Recognition of a charged and hydrophobic site on MCEE by a nanobody

A site that mixes exposed charges with hydrophobic patches poses two problems at once: a binder must compensate the charged groups it takes out of water, and it must fit the nonpolar surface beside them. The target here, the glyoxalase/bleomycin resistance protein/dioxygenase MCEE, presented such a site to a 121-residue nanobody. Every structure, and every gain, loss or lack of change, was a computational estimate rather than a measurement.

Target sequence: MGAVDHVGIASESIESAMAFWEILGFVPLQTHVNDEQGVKIKMLESPGSPTRIELLEPLGPDTPVGRFISRRGAGIQQLAIRVENIEESIARLVESGVRMVDQRPANGTEGSRIAFVHPSSTGGVLVELVEHAD

Starting nanobody: EVQLVESGGRLVRTGGSLRLSCAASGDTNRILFMGWFRQAPGKEREVVAEIEVAPGDTWHADFVKGRFTISRDNAKNTVYLQMNSLKPEDTAVYYCAALVLSRRSFQLMHWGQGTQVTVSS

Co-folded model of the target and the binder:
């Protein structure tokens, strides 16, 4: 049904976090800054894995990633799960009693569709369902 | 959208108590956590207390531990800050804040307009 699309990892510094991943053969893609979210993002890919690593560095302490680090320390901040049919996945989750943030898909990047699962249903983990455009 | 409205700030005497409220409205299912921050004149804004919507964990800054308590009424989407044993050093504008998951999968901080708390000798 689902596969891990990417793992978002909060870090005080992308530069200091990169060394470990590079040793394991991950290759950095372009770094970009999202001023609206107050975060610097660097995606990492490995030839041996379709799952990407997303390193997240806060631009300030009062940003979402900054607040996450303040409360929980550096670590996994969210998981994105790739699904083939997002409406079907949402329907199945709702029928099973899972609380969704999004009851219907929203538009994501590059034609994708997304829906968040409410953390009350995942043990506190922010989980995003993503359906990629064909 | 999410809107945050603070209330309850006023003048109180040293040693007194005060309860601040922050009502969230709009698309509140998108709120991941809420908190109280404060800023005194000429100082940087600082976190006072935070509460996660799930699983409900709370955090309090060291300078308020034992005196302030954050709590949440899930049914009303309202967060409270119970402030006891107030000191003149607690004088500040108190801001409610929420981490909100936007419709574009962005995580954003939302802020209220603030409520003034003044603690007199």
């Amino acid at each position: 049904m689902g596969a891990v699309d990417h793992v978002g990892i909060a870090s005080e510094s992308i530069e200091s976090a990169m060394a470990f991943w590079e040793i394991l053969g991950f290759v950095p893609l372009q770094t970009h800054v999202n001023d609206e979210q107050g975060v610097k993002i660097k995606m990492l890919e490995s030839p041996g894995s379709p799952t990407r690593i997303e390193l997240l560095e806060p631009l300030g302490p009062d940003t979402p990633v900054g607040r996450f680090i303040s409360r929980r320390g550096a670590g996994i901040q969210q998981l994105a799960i790739r699904v083939e049919n997002i409406e079907e996945s949402i329907a199945r989750l709702v029928e099973s009693g899972v609380r969704m943030v999004d009851q219907r898909p929203a538009n994501g990047t590059e034609g994708s569709r997304i829906a968040f699962v409410h953390p009350s249903s995942t043990g506190g983990v922010l989980v995003e369902l993503v359906e990629h455009a064909d | 959208e999410v809107q945050l409205v603070e209330s309850g700030g006023r003048l109180v005497r040293t040693g007194g108590s005060l309860r601040l409220s922050c009502a969230a409205s709009g698309d509140t299912n998108r709120i991941l956590f809420m908190g109280w921050f404060r800023q005194a004149p000429g100082k940087e804004r600082e976190v006072v207390a935070e509460i996660e919507v799930a699983p409900g964990d709370t955090w309090h800054a060291d300078f308020v531990k034992g005196r302030f308590t954050i709590s949440r009424d899930n049914a009303k989407n309202t967060v409270y800050l119970q402030m006891n044993s107030l000191k003149p050093e607690d004088t500040a504008v108190y801001y409610c804040a929420a981490l909100v998951l936007s419709r574009r999968s962005f995580q954003l901080m939302h802020w209220g307009q603030g409520t003034q708390v003044t603690v007199s000798s």

Numbering ran sequentially along each chain, without an antibody scheme. In the starting model, binder Glu50 and Glu52 in CDR2 formed salt bridges with the target's helical Arg67, Arg71 and Arg72. CDR1 met the target loop from Arg99 to Asp102, while CDR3 covered target Glu36, Gln37, Pro64 and Phe116. Each trial applied swaps to the baseline, the best design up to that point.

Following E50W+L108K, the complex showed greatly impaired predicted binding. Binder Glu50 had paired with target Arg67 and Arg71, and binder Leu108 in CDR3 had rested against target Glu36 and Gln37. The variant could not be placed reliably. Losing an acid between two arginines was a plausible cause, although its effect could not be separated from that of the lysine.

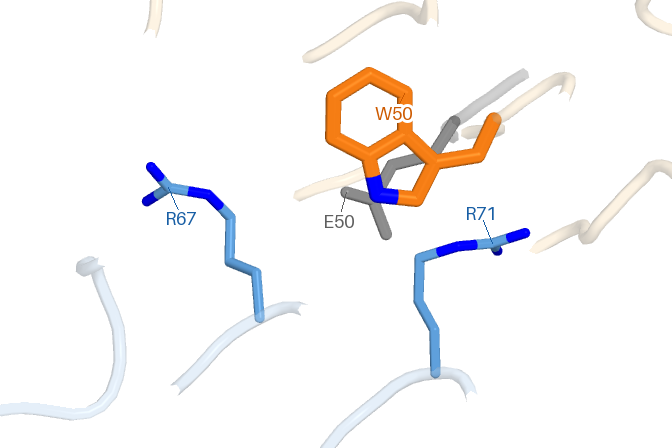
E50W beside target Arg67 and Arg71, with the old side chain gray, the new one orange and target residues blue. In every panel, a dashed line is a polar contact in that particular model; the discussion ignores those that don't recur across predictions.

Probably, N29Y+V53L left the binder holding the target less tightly. In CDR1, Asn29 had hydrogen-bonded to target Arg99 and the backbone of Met100 and Val101, whereas tyrosine only leaned on that valine. In CDR2, Val53 had grazed target His118, and leucine found no lasting contact. The lost hydrogen bonds seemed the likelier cost.

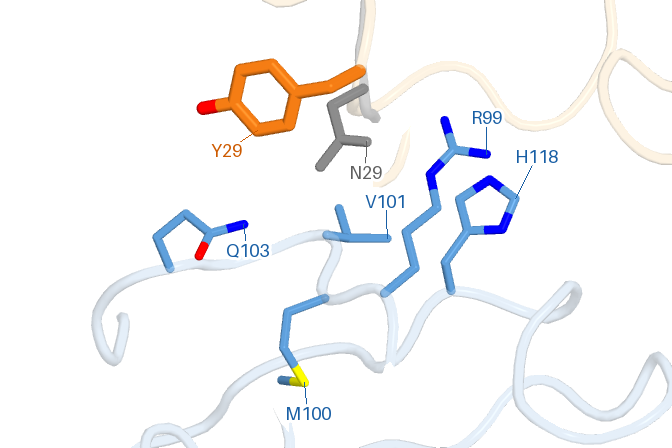
N29Y with target Arg99, Met100 and Val101.

The L32I+P55E+M109S variant was predicted to engage the target far less strongly than the baseline did. Leu32 in CDR1 had covered target Pro119 and Leu126, Pro55 in CDR2 had brushed target Arg72, and Met109 in CDR3 had lain across target Thr63, Pro64 and Arg67. No dependable arrangement emerged. Serine may have been too short to replace the methionine's packing, but any of the swaps could have contributed.

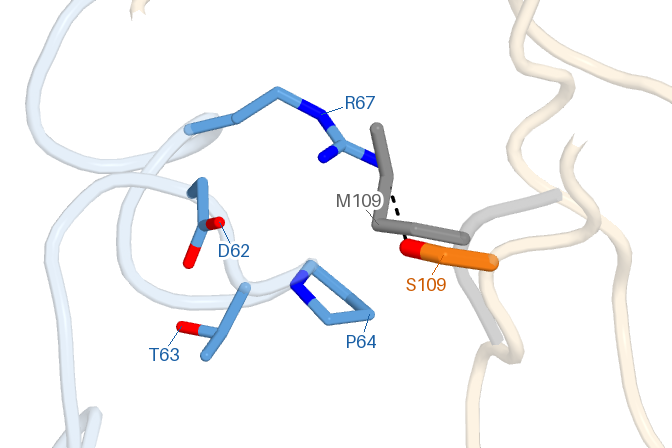
M109S with target Asp62, Thr63, Pro64 and Arg67.

In this binder, P55N+M109Y boosted predicted binding, and both swaps entered the baseline. Binder Asn55 made no persistent contact, while Tyr109 lay against target Arg67, which binder Trp59 now also reached. Aromatic rings suit arginine's flat, positive guanidinium group, which may have helped. Yet binder Phe33 and Phe37 left that arginine and binder Leu32 left target Leu126, so the contacts explained the gain only partly.

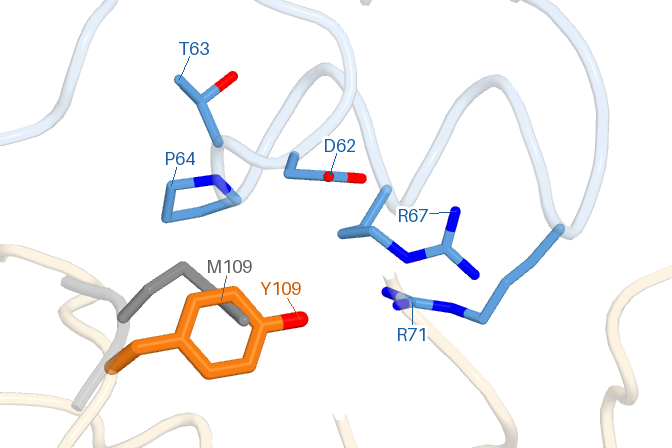
M109Y with target Pro64, Arg67 and Arg71.

For F33Q+L101Y+R104V, the computed effect was strongly unfavorable for binding. Phe33 in CDR1 had rested on target Arg71. In CDR3, Leu101 had fitted against target Val101 and Phe116, and Arg104 had skimmed target Ile114. Tyrosine might have crowded the hydrophobic patch, but without a trustworthy model of the complex the cause remained open.

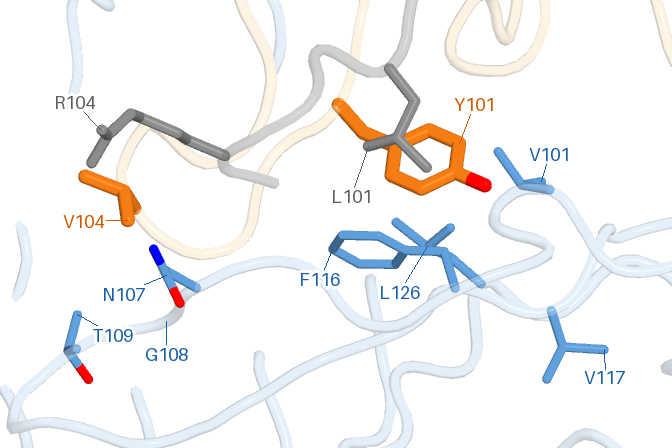
L101Y+R104V with target Val101, Asn107, Phe116 and Leu126.

Following F106Y+Y109E, the complex showed severely impaired predicted binding. Binder Phe106 in CDR3 had covered target Glu36 and Gln37, and binder Tyr109 had met target Arg67. The new side chains could not be located with confidence. Although glutamate could in principle pair with arginine, it removed a ring and may have brought negative charge near target Asp62.

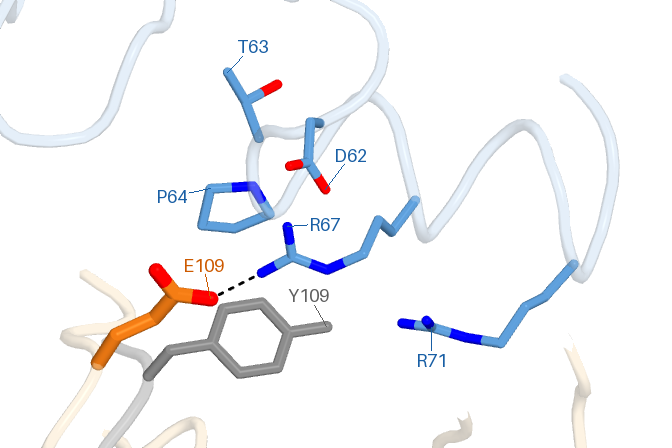
Y109E with target Asp62, Pro64 and Arg67.

F33Y+Y109H probably left the nanobody less tightly bound. Binder Tyr33 kept the packing against target Arg71 and added a hydrogen bond to it, while binder His109 touched target Pro64 instead of Arg67. The added bond apparently did not offset the loss of tyrosine against Arg67, though Tyr33 might have carried a cost of its own.

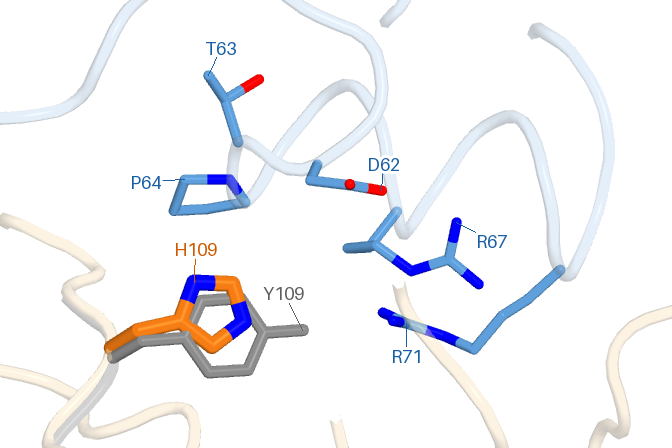
Y109H with target Pro64, Arg67 and Arg71.

The N29Y+L32Y variant was expected to engage the target less strongly than the baseline did. Binder Tyr32 reached target Leu126 as well as Pro119. Binder Leu101 also gained contact with that leucine, and binder Ser105 hydrogen-bonded to target Glu128. However, binder Tyr29 again gave up the hydrogen bonds to the target's Arg99 loop, suggesting that extra packing was a poor substitute for a polar partner there.

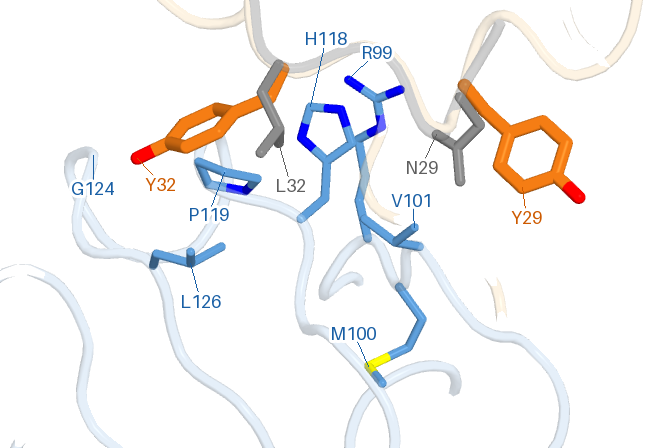
N29Y+L32Y with target Arg99, Val101, Pro119 and Leu126.

In this binder, R30Y+A54H sharply reduced predicted binding. Arg30 in CDR1 had formed a salt bridge with target Asp102, for which tyrosine substituted packing and a hydrogen bond. His54 in CDR2 kept alanine's contacts with target Pro119 and Ser120 and extended to Gly124. The lost charge pair, or crowding where a methyl group had sufficed, could have outweighed the added contacts.

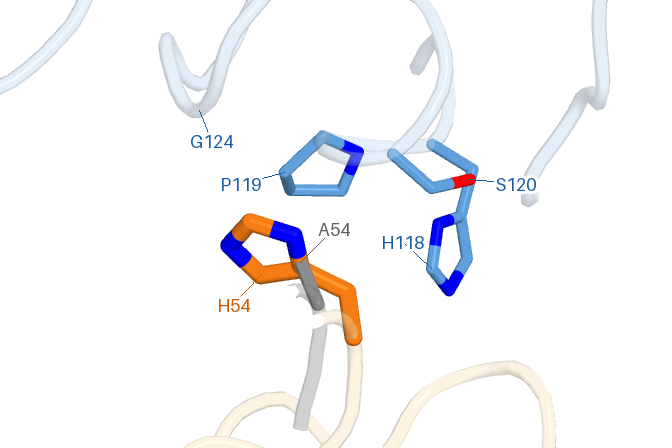
A54H with target His118, Pro119, Ser120 and Gly124.

For F33V+Q107M, the computed effect was favorable for binding, and both swaps joined the baseline. Binder Val33 still touched target Arg71, which gained packing from binder Glu50 and a salt bridge from binder Glu52. In CDR3, Met107 stayed against target Pro64 but lacked the backbone hydrogen bond to target Gln37. The smaller valine may have let the acids approach the arginine, although neither swap was tested alone.

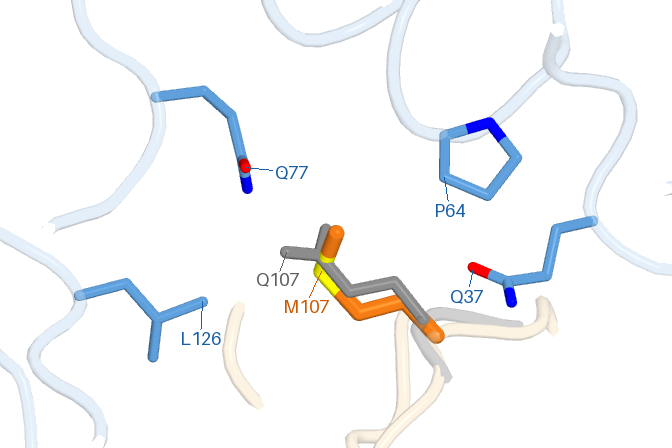
Q107M with target Gln37, Pro64 and Gln77.

Following N29D+F106D, the complex showed essentially unchanged predicted binding, and the baseline stood. Binder Asp29 exchanged asparagine's hydrogen bonds for a salt bridge with target Arg99. Binder Asp106 hydrogen-bonded to target Gln37 but sat near the like charge of target Glu36. Gains and costs may have cancelled, or both swaps may have mattered little.

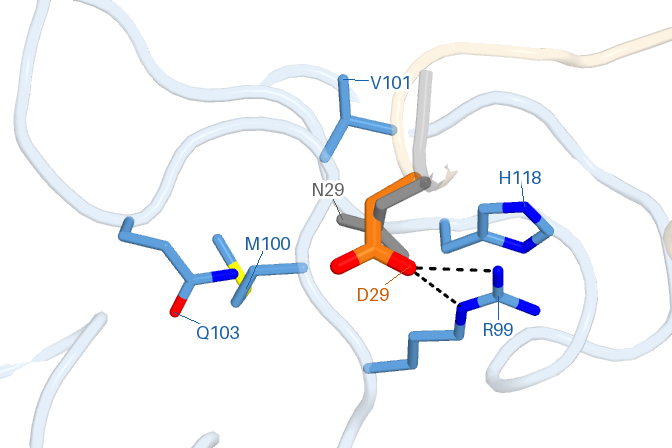
N29D with target Arg99, Met100 and Val101.

Probably, V33Y+Y109D left the binder holding the target far less tightly. Binder Tyr33 hydrogen-bonded to target Arg72, and binder Asp109 formed a salt bridge with target Arg67. Meanwhile, binder Val47 and Trp59 lost their packing against Arg67, and binder Glu52 lost its bridge to target Arg71. The new polar pairs seemed to come at the expense of the surrounding fit.

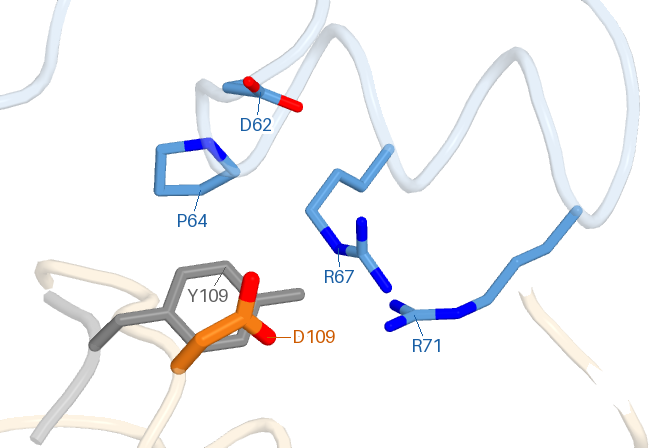
Y109D with target Asp62, Pro64, Arg67 and Arg71.

The T28I+M107Q variant was predicted to engage the target about as strongly as the baseline did, and was not kept. Neither threonine nor isoleucine at CDR1 position 28 held a steady contact. Binder Gln107 recovered the backbone hydrogen bond to target Gln37 and remained against target Pro64. This hinted that methionine had not been essential to the earlier gain.

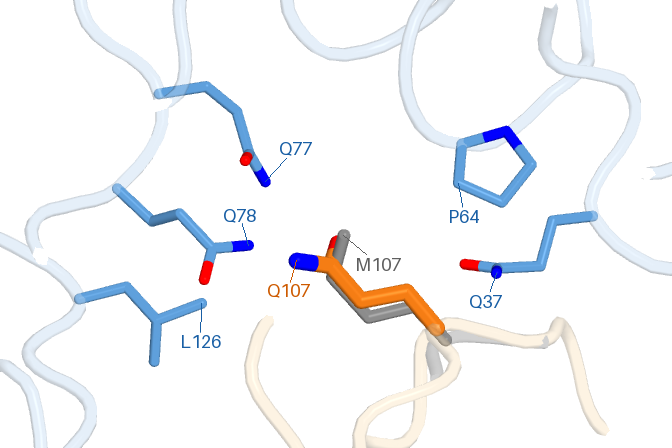
M107Q with target Gln37, Pro64 and Gln77.

In this binder, F106D+M107Q did not appreciably alter predicted binding, so the baseline remained. Binder Asp106 again combined a hydrogen bond to target Gln37 with proximity to the negative Glu36. Binder Gln107 bonded through its backbone to the same glutamine but no longer rested on target Pro64. This region appeared to tolerate quite different side chains.

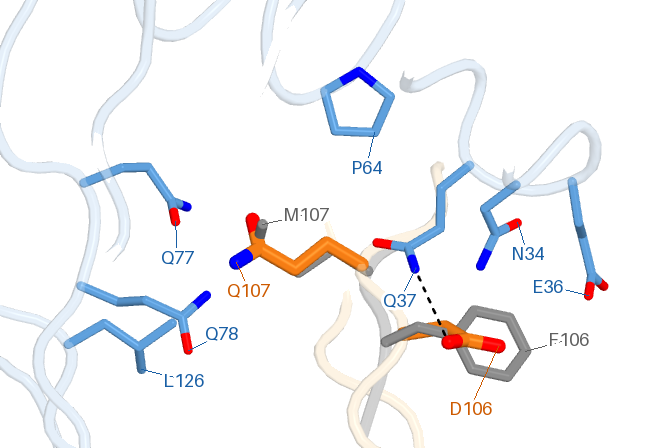
F106D+M107Q with target Glu36, Gln37, Pro64 and Gln77.

For N29D+L101V+S105G, the computed effect was favorable for binding, and all three swaps were kept. Binder Asp29 paired with target Arg99. In CDR3, the new valine preserved contact with target Val101 and Phe116, while Gly105 only grazed target Ile114 and Phe116, where serine had packed. Elsewhere, target His118 gained a backbone hydrogen bond from binder Ile31 and packing from binder Val53, and binder Leu32 regained target Leu126. Smaller CDR3 side chains may have let the neighboring loops settle closer, but no single swap could be credited.

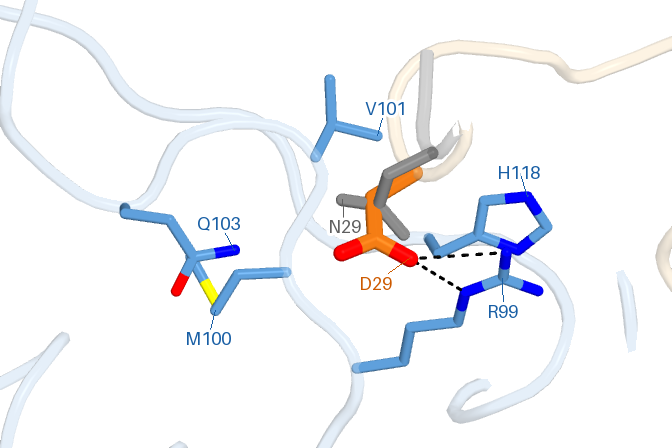
N29D with target Arg99, Val101 and His118.

The best design overall carried N29D+F33V+P55N+L101V+S105G+Q107M+M109Y. It was predicted to bind far better than the starting nanobody, with a confidently modelled interface.

Final nanobody: EVQLVESGGRLVRTGGSLRLSCAASGDTDRILVMGWFRQAPGKEREVVAEIEVANGDTWHADFVKGRFTISRDNAKNTVYLQMNSLKPEDTAVYYCAALVVSRRGFMLYHWGQGTQVTVSS

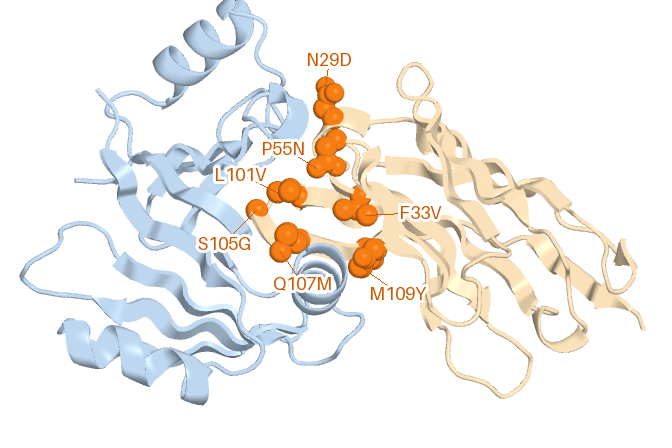
The whole final complex, with the target pale blue, the binder pale orange and side chains that differ from the start as orange spheres.

Taken together, the predictions favored a binder that met the target's helical arginines with both charge and packing: acids at binder positions 50 and 52, aromatic rings at 59 and 109, and a compact valine at 33. At target Arg99 and Asp102, they favored aspartate or asparagine at binder position 29 and arginine at 30. Around target Phe116, Pro119 and Leu126, modest nonpolar side chains served well, namely binder Leu32, Ala54 and Val101, accompanied by Gly105. Binder position 106 accepted phenylalanine or aspartate, and 107 accepted glutamine or methionine.

Because swaps always came in groups, the cautions were inferences too. The predictions disfavored designs that removed the salt bridges of binder Arg30 or Glu50, placed tyrosine at 29, 33 or 101 or histidine at 54, or put serine, histidine or an acid at 109. An added hydrogen bond or salt bridge was no assurance of better predicted binding when the packing around it was lost.